Refining a minibinder against plant intracellular RAS-group-related LRR protein 7

A methionine on an exposed strand sits amid a patch of leucines in the target, plant intracellular RAS-group-related LRR protein 7 from asterids, shown here as what may be a single domain. A 64-residue minibinder was mutated against this site, and each variant was compared with the parent sequence, meaning the best design up to that point. Every structure and binding outcome here came from computation, and none from experiment.

Target sequence: MNLGKLQSLKVMTLDGNRVSTLPDEVGQLVRLERLSISGNQLQDLPETIGSLRNLVLLNVSNNKIKYLPESIGSCFSLEEIQADENSIEELPSSVCNLVNLKSLCLNNNNVKQIPPSLLKDCKSLQNISLHGNPISMDYLQYYSQVVLF

Starting binder sequence: MRISERIRRFKRILRRKFAESGPPAKYFNIDLEFANDDDVEDDFDILLRIFEKIFEEIRERERR

Here is the predicted structure of the unmutated complex.
């Protein structure tokens, strides 16, 4: 047993590079609290992202992402997701498991609808940004009136 | 050795590996923050594996 083996990386910022793929080993950075990879060429995130149980902020703005992995719902500490300027078409339903999520930024994506229980289950949510998406304002008004107390 | 000196040495290793890959003129931008923990070497090992894979993928894409 290695008693001196503590994984301690809290913040990793890779903004403004040419990264297109994060390897699965990123899930081994279990103490990571903030991960920023904005302004890259990411097309996806590895499913191992769900192992980052201490992750509070994820910034992947200005990439080429089409889908967030289903495992994102296992990042139980997430408070902020910045994913503006991508090609995201839909959110995984597991995003409704993010009970600490306060801010979800999805401006300028391809989102047509949000998971039905998002506003009901993510009770900490204070900001959801969907400008520049093909989502109907009528849908948002109906959803807000029907599912919220 | 202070953690800031260990981080700076590690970043120098990463930048040398990036330059050895022969990528185009751009820098590799990286910032890292660690808890005030005396044993960061395991994280460096994991990070080196991560960045070797990232650099290899970039090199393969840009070999033309």
């Amino acid at each position: 047993m290695n008693l001196g083996k503590l994984q301690s990386l809290k913040v990793m910022t890779l903004d403004g590079n040419r990264v297109s793929t994060l390897p699965d080993e990123v899930g081994q950075l279990v103490r990571l609290e903030r991960l920023s990879i904005s302004g890259n060429q990411l097309q996806d995130l590895p499913e191992t992202i769900g192992s980052l149980r201490n992750l509070v902020l994820l910034n992947v703005s200005n990439n080429k992402i089409k889908y967030l992995p289903e495992s994102i719902g296992s990042c139980f500490s997430l408070e902020e997701i910045q994913a503006d300027e991508n090609s995201i078409e839909e959110l995984p339903s597991s995003v409704c498991n993010l009970v600490n999520l306060k801010s979800l930024c999805l401006n300028n994506n391809n989102v047509k609808q949000i998971p039905p229980s998002l506003l009901k289950d993510c009770k900490s949510l204070q900001n959801i940004s969907l400008h520049g998406n093909p989502i109907s304002m009528d849908y948002l008004q109906y959803y807000s009136q029907v599912v919220l107390f | 050795m202070r953690i800031s000196e260990r981080i700076r040495r590690f970043k120098r290793i990463l930048r040398r590996k990036f330059a050895e890959s022969g990528p185009p003129a751009k820098y590799f931008n990286i910032d890292l923050e660690f808890a005030n923990d005396d044993d960061v070497e395991d994280d460096f090992d994991i990070l080196l594996r991560i960045f070797e894979k990232i650099f290899e993928e970039i090199r393969e894409r840009e070999r033309r």

In the starting model, the binder's strand paired with the target's strand from Lys10 to Thr13. The binder's second helix lay alongside, reaching from target Gln7, across target Leu29 and Pro23, to target Arg18. All mutations below were in the binder.

The Asp43Tyr/Ile46Gln variant was set against the parent sequence, and its predicted binding was inferior. In the second helix, binder Asp43 had hydrogen-bonded to the backbone of target Ser8 and Leu9, whereas tyrosine only rested against that region. Binder Ile46 had touched target Gln28 and Leu29, but glutamine found no lasting partner. Either the lost bonds or the lost nonpolar contact could have been responsible.

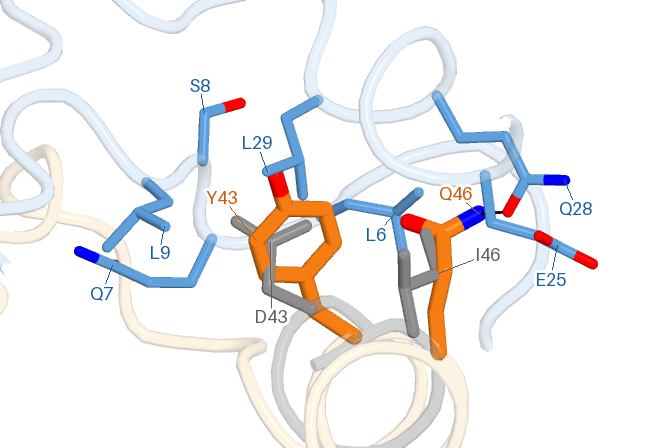
Asp43Tyr/Ile46Gln near target Ser8, Leu9, Gln28 and Leu29, with old side chains gray, new ones orange and target residues blue. Only one of the repeated predictions is pictured each time, with dashes for its possible hydrogen bonds; the text counts only contacts that most of the models share.

Adding Asp31Lys/Arg61Glu was expected to weaken binding. Binder position 31, on the strand, kept its backbone bond to target Thr13. Near the end of the second helix, binder Arg61 had bonded to target Ser20, Gln41 and the backbone of Arg18. Glutamate, shorter and unable to donate hydrogen bonds when charged, retained only Ser20.

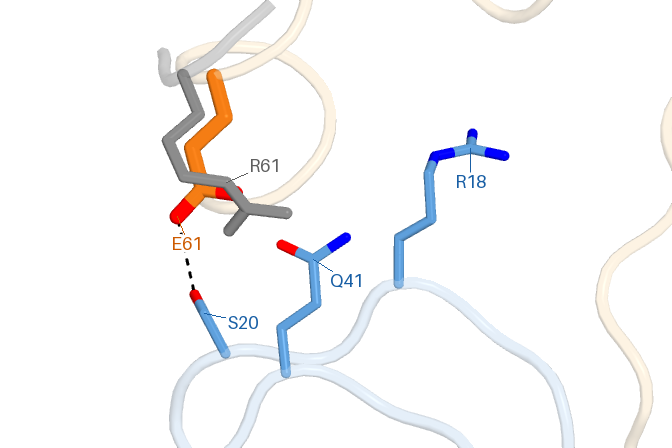
Arg61Glu beside target Arg18, Ser20 and Gln41.

The Leu32Val/Asp39His variant was modelled as a worse binder than its parent. Leu32, on the binder's strand, had reached target Leu9 and Met12, while the shorter valine reached only Leu9. In the binder's loop, His39 gained contact with target Leu6 and Gln7, but binder Asp43 lost its bond to target Ser8. The new loop contacts apparently did not offset these losses.

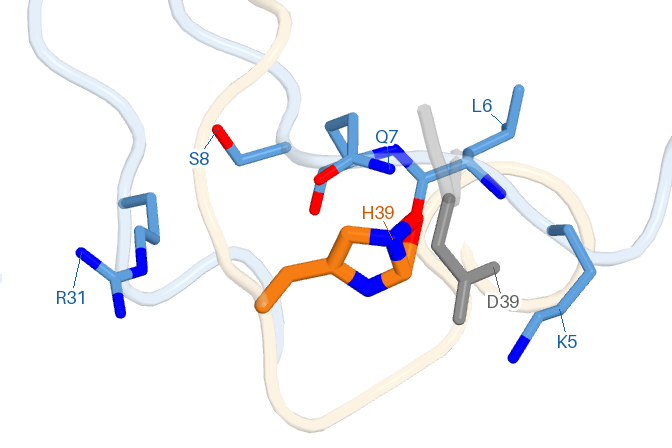
Asp39His near target Leu6, Gln7 and Ser8, with the old binder laid onto the new pose.

Ile46His/Ile58Asp also gave inferior predicted binding. Binder His46 bonded to target Gln28 and touched target Leu6, but gave up the isoleucine's contact with target Leu29. Farther along the helix, binder Ile58 had leaned against target Arg18, and aspartate made no stable contact despite its complementary charge. Nonpolar bulk may have mattered more at these positions than polar opportunities.

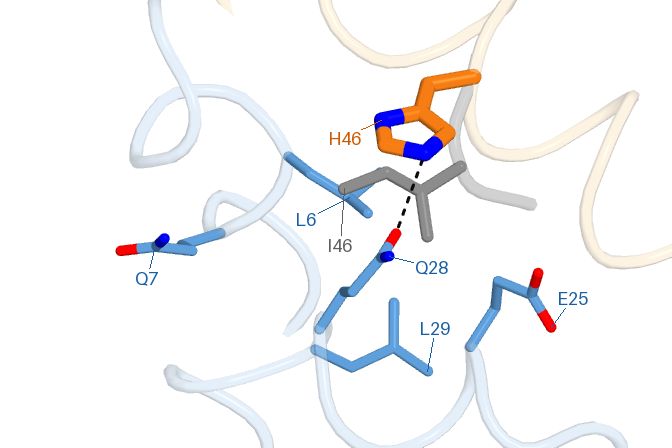
Ile46His among target Leu6, Gln28 and Leu29.

Introducing Val40Ala/Asp42Glu was predicted to tighten binding, and this variant became the parent sequence. Binder loop position 40 only grazed the target before and after. In the second helix, Asp42 had lacked a regular partner, whereas Glu42 lay against target Leu6 and Gln7 and formed a backbone bond with Leu6. Glutamate's longer reach and greater helix preference could have helped, although neither mutation was tried alone.

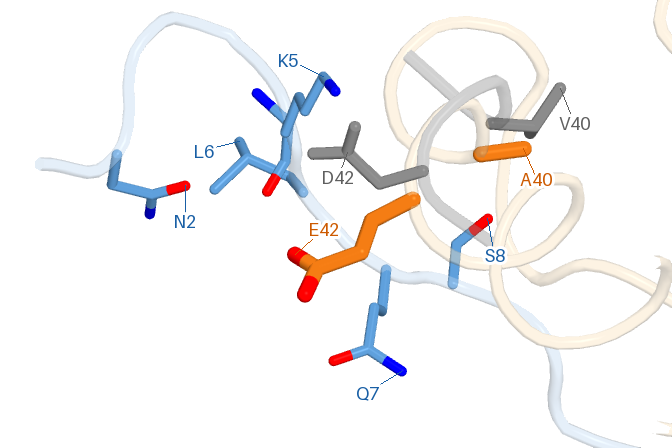
Asp42Glu and Val40Ala near target Leu6, Gln7 and Ser8.

The Glu57Asp/Ile58Thr variant was computed to be a much worse binder than the new parent. Both helix positions had only marginal contact, 57 with target Ser20 and Thr21 and 58 with target Arg18, and that did not change. Elsewhere, binder Arg61 lost its bond to the backbone of target Arg18. The local contacts hardly explained so large a drop, though both replacements are poorer helix formers.

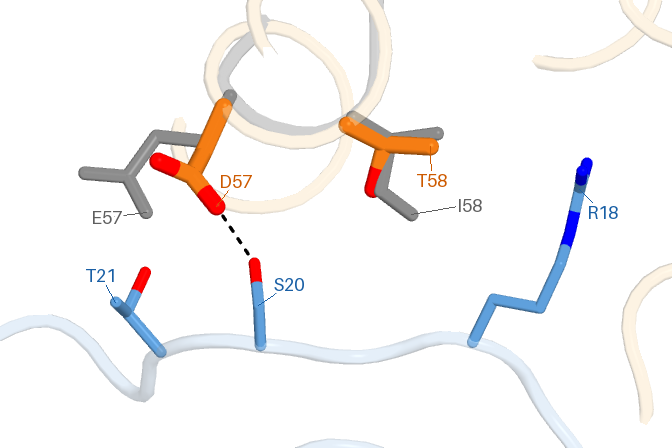
Glu57Asp/Ile58Thr facing target Arg18, Ser20 and Thr21.

With Asp31Met/Asp43Gln, predicted binding was far inferior. Binder Met31 kept the strand pairing and added side-chain contact with target Thr13. Binder Gln43 bonded to target Gln7 but abandoned the backbone of target Ser8 and Leu9. A short carboxylate is well suited to accepting bonds from a loop's backbone amides, and the longer, neutral glutamine was probably a poor substitute.

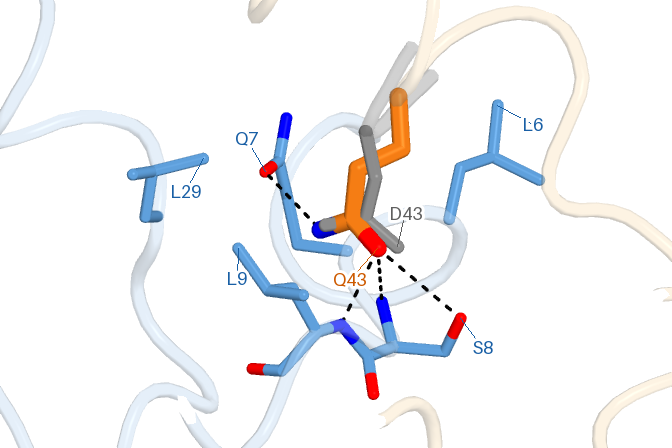
Asp43Gln beside target Gln7, Ser8 and Leu9.

Adding Ala35Ser/Asp43His was expected to make binding much weaker. Just past the binder's strand, Ser35 preserved alanine's contacts with target Ser8 and Lys10 and added a bond to the Ser8 backbone. Binder His43 also bonded to target Ser8 but lost target Leu9. Like tyrosine and glutamine, it failed to bond to the Leu9 backbone, suggesting that this interaction mattered.

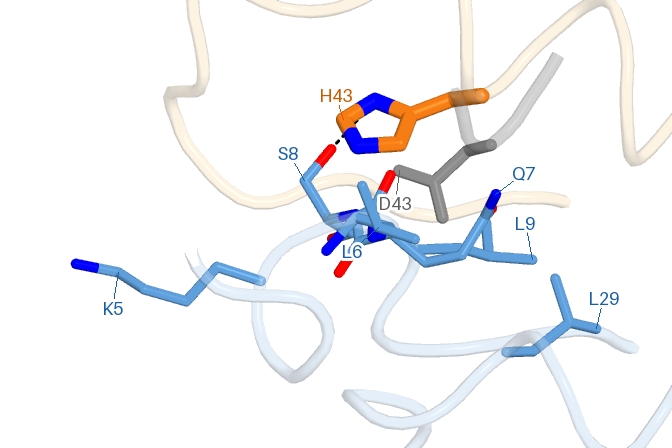
Asp43His near target Leu6, Gln7, Ser8 and Leu9.

Leu32Phe/Glu57Asp produced a far worse binder in the prediction. Binder Phe32 touched target Leu9 and Met12 just as leucine had, and binder Asp57 gained a bond to target Ser20. Binder Phe28 and Glu42 lost touch with target Val19 and Gln7, respectively. The mutated residues' contacts did not explain the result, but the ring may have fitted awkwardly, and Glu57Asp had now appeared in both this decline and an earlier large one.

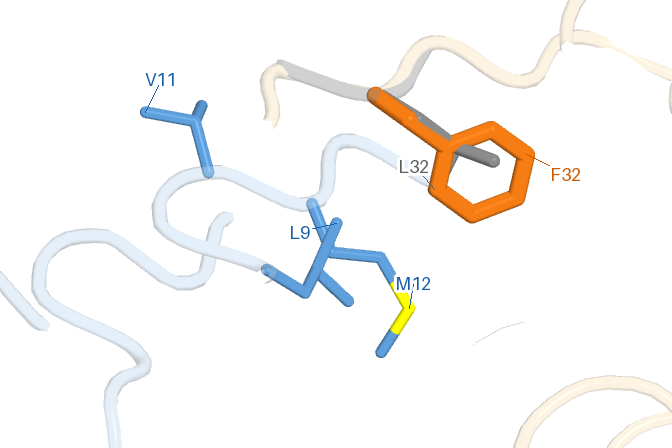
Leu32Phe beside target Leu9, Val11 and Met12.

The Asp43Tyr/Ile46Tyr variant's predicted binding was far inferior to the parent's. The model could not place it reliably, so its new contacts were unknown. Two large rings on neighboring helical turns may have been too much for the space by target Leu9 and Leu29 that aspartate and isoleucine had occupied.

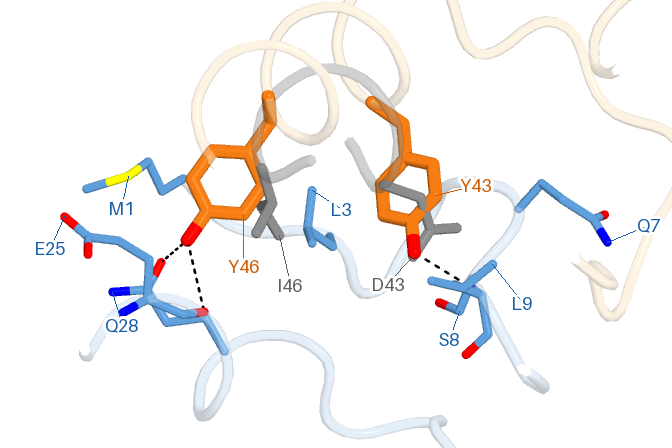
Asp43Tyr/Ile46Tyr with target Gln7, Ser8, Leu9 and Gln28.

Ile13Thr/Asp39Gly was expected to tighten binding, and it was carried forward as the parent sequence. Position 13, in the binder's first helix, had no persistent target contact with either residue. In the previous parent, binder Asp39 had touched target Leu6 and bonded through its backbone to target Gln7 and Ser8, yet glycine merely brushed target Lys5. Binder Ile46 gained contact with target Glu25. The contacts offered little explanation, though glycine may have relieved strain in the loop.

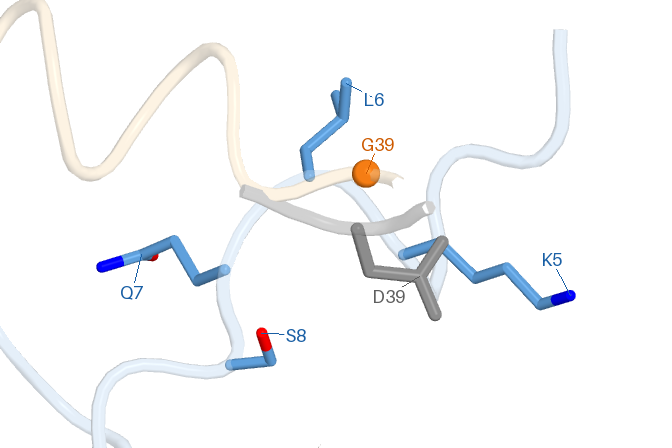
Asp39Gly near target Lys5, Leu6, Gln7 and Ser8.

The Asn29Ser/Lys53His variant was modelled as a much worse binder than this parent. In the loop before the binder's strand, serine kept a backbone bond to target Asn17 but lost asparagine's bond to the backbone of target Gly16. In the helix, binder His53 stayed against target Pro23 and bonded to target Thr21, but lysine's salt bridge with target Glu25 disappeared. Both original side chains plausibly supplied reach that their replacements lacked.

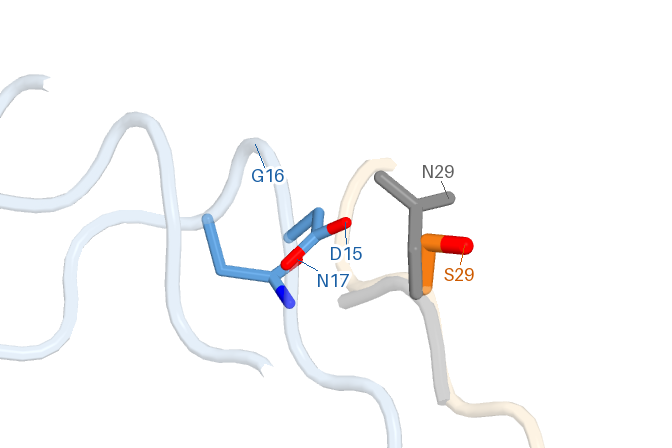
Asn29Ser beside target Asp15, Gly16 and Asn17.

Computed binding for Asp31Ile/Arg49Tyr was far inferior as well. Binder Ile31 maintained the backbone pairing and added side-chain contact with target Thr13. Helix position 49 exchanged arginine's hydrogen bond to target Gln28 for a ring resting against target Glu25. Binder Asp43 also lost its hold on target Gln7 and the Ser8 backbone, so the disturbance seemed to extend beyond the mutated positions.

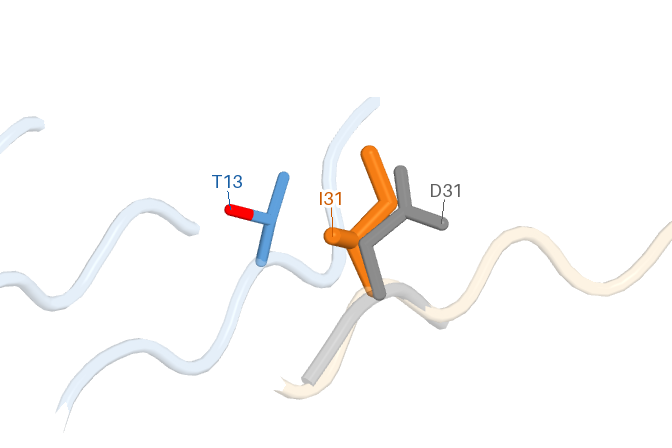
Asp31Ile next to target Thr13.

Asp31Lys/Arg61Glu, now added to the current parent, was predicted to make about no difference to binding, and the parent was kept. Binder Lys31 retained its backbone bond and also touched target Thr13, while binder Glu61 again held target Ser20 but lost target Arg18 and Gln41. The same pair had been unfavorable in the starting design, so its cost apparently depended on the surrounding sequence.

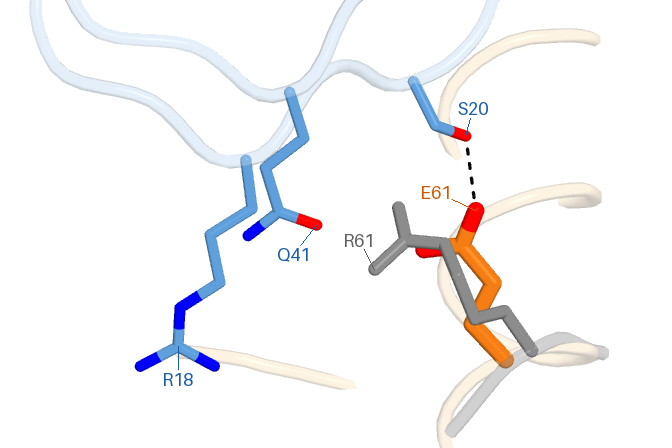
Arg61Glu with target Arg18, Ser20 and Gln41.

The Asp31Glu/Glu41Asp variant was computed to be about as good a binder as the parent, which stayed in place. Binder Glu31 paired with target Thr13 through its backbone as before, and position 41, in the second helix, remained on the fringe near target Leu6. Both swaps conserved charge where the side chain did little at the interface, which probably explained the tolerance.

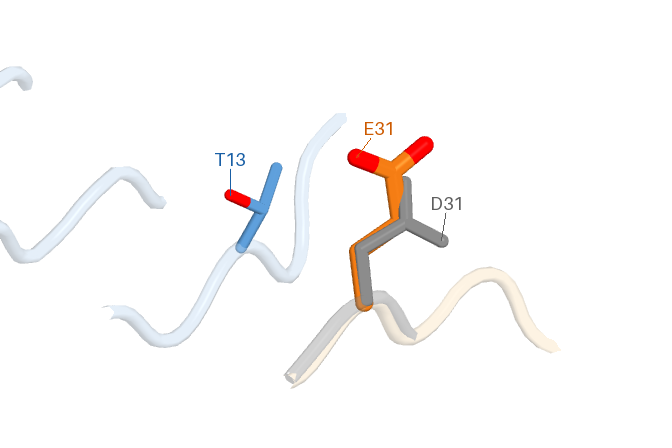
Asp31Glu next to target Thr13.

For Leu47Arg/Lys53Asp, predicted binding was far inferior, and no trustworthy arrangement of the complex emerged. In the parent's helix, Leu47 had nestled against target Leu9 and Leu29, and Lys53 had paired with target Glu25. Keeping that arrangement would presumably have meant burying a charge among leucines and setting one acid against another.

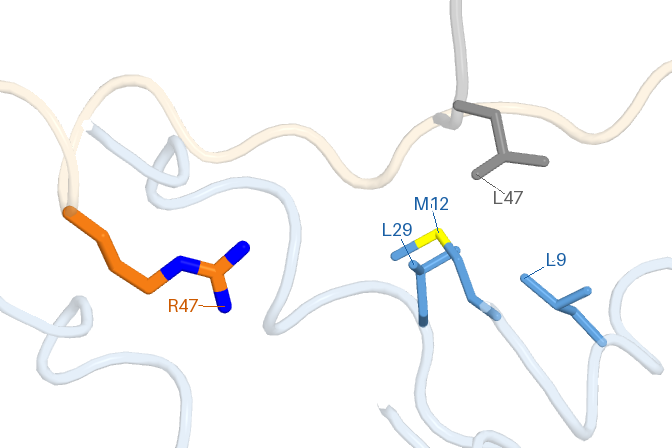
Leu47Arg near target Leu9, Met12 and Leu29, with the variant laid onto the earlier design's pose.

The best design overall carried Ile13Thr/Asp39Gly/Val40Ala/Asp42Glu. It was predicted to bind better than the start, with a confidently modelled interface.

Final binder sequence: MRISERIRRFKRTLRRKFAESGPPAKYFNIDLEFANDDGAEEDFDILLRIFEKIFEEIRERERR

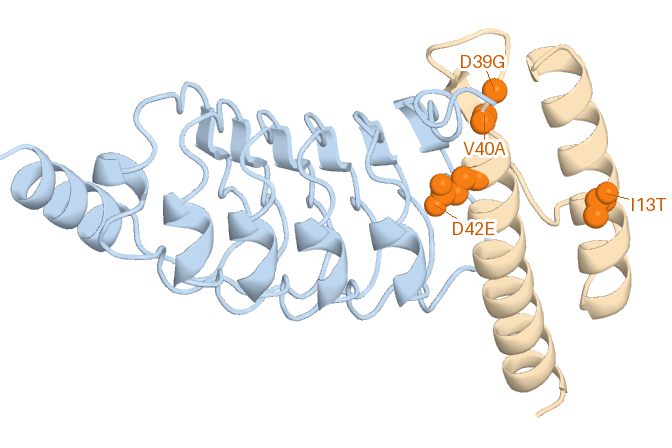
The whole final complex, with the target pale blue, the binder pale orange and side chains that differ from the start as orange spheres.

For this target, the predictions favored a strand pairing with a nonpolar core beside it. Binder residues 31, 33 and 35 supplied backbone bonds, and position 31 kept its bond with every side chain tried. Leu32, Ile46 and Leu47 provided medium-sized aliphatic groups for target Leu9, Met12 and Leu29. Binder Ile30, Phe34, Ile50, Phe51 and Ile54 completed the core, though they were never varied.

Around that core, the predictions favored binder Asp43 for the backbone of target Ser8 and Leu9, Asn29 for target Gly16, Arg49 for target Gln28 and Lys53 for target Glu25. Binder Glu57 and Ile58 were best left unchanged, while the value of Arg61 depended on context. The gains came with small residues at binder loop positions 39 and 40, alongside Glu42 and Thr13. The changes to avoid were replacing Asp43, resizing Leu32, putting polar or charged groups into the core, and removing the positive charge at 53. Because mutations always came in pairs, each of these preferences remained an inference.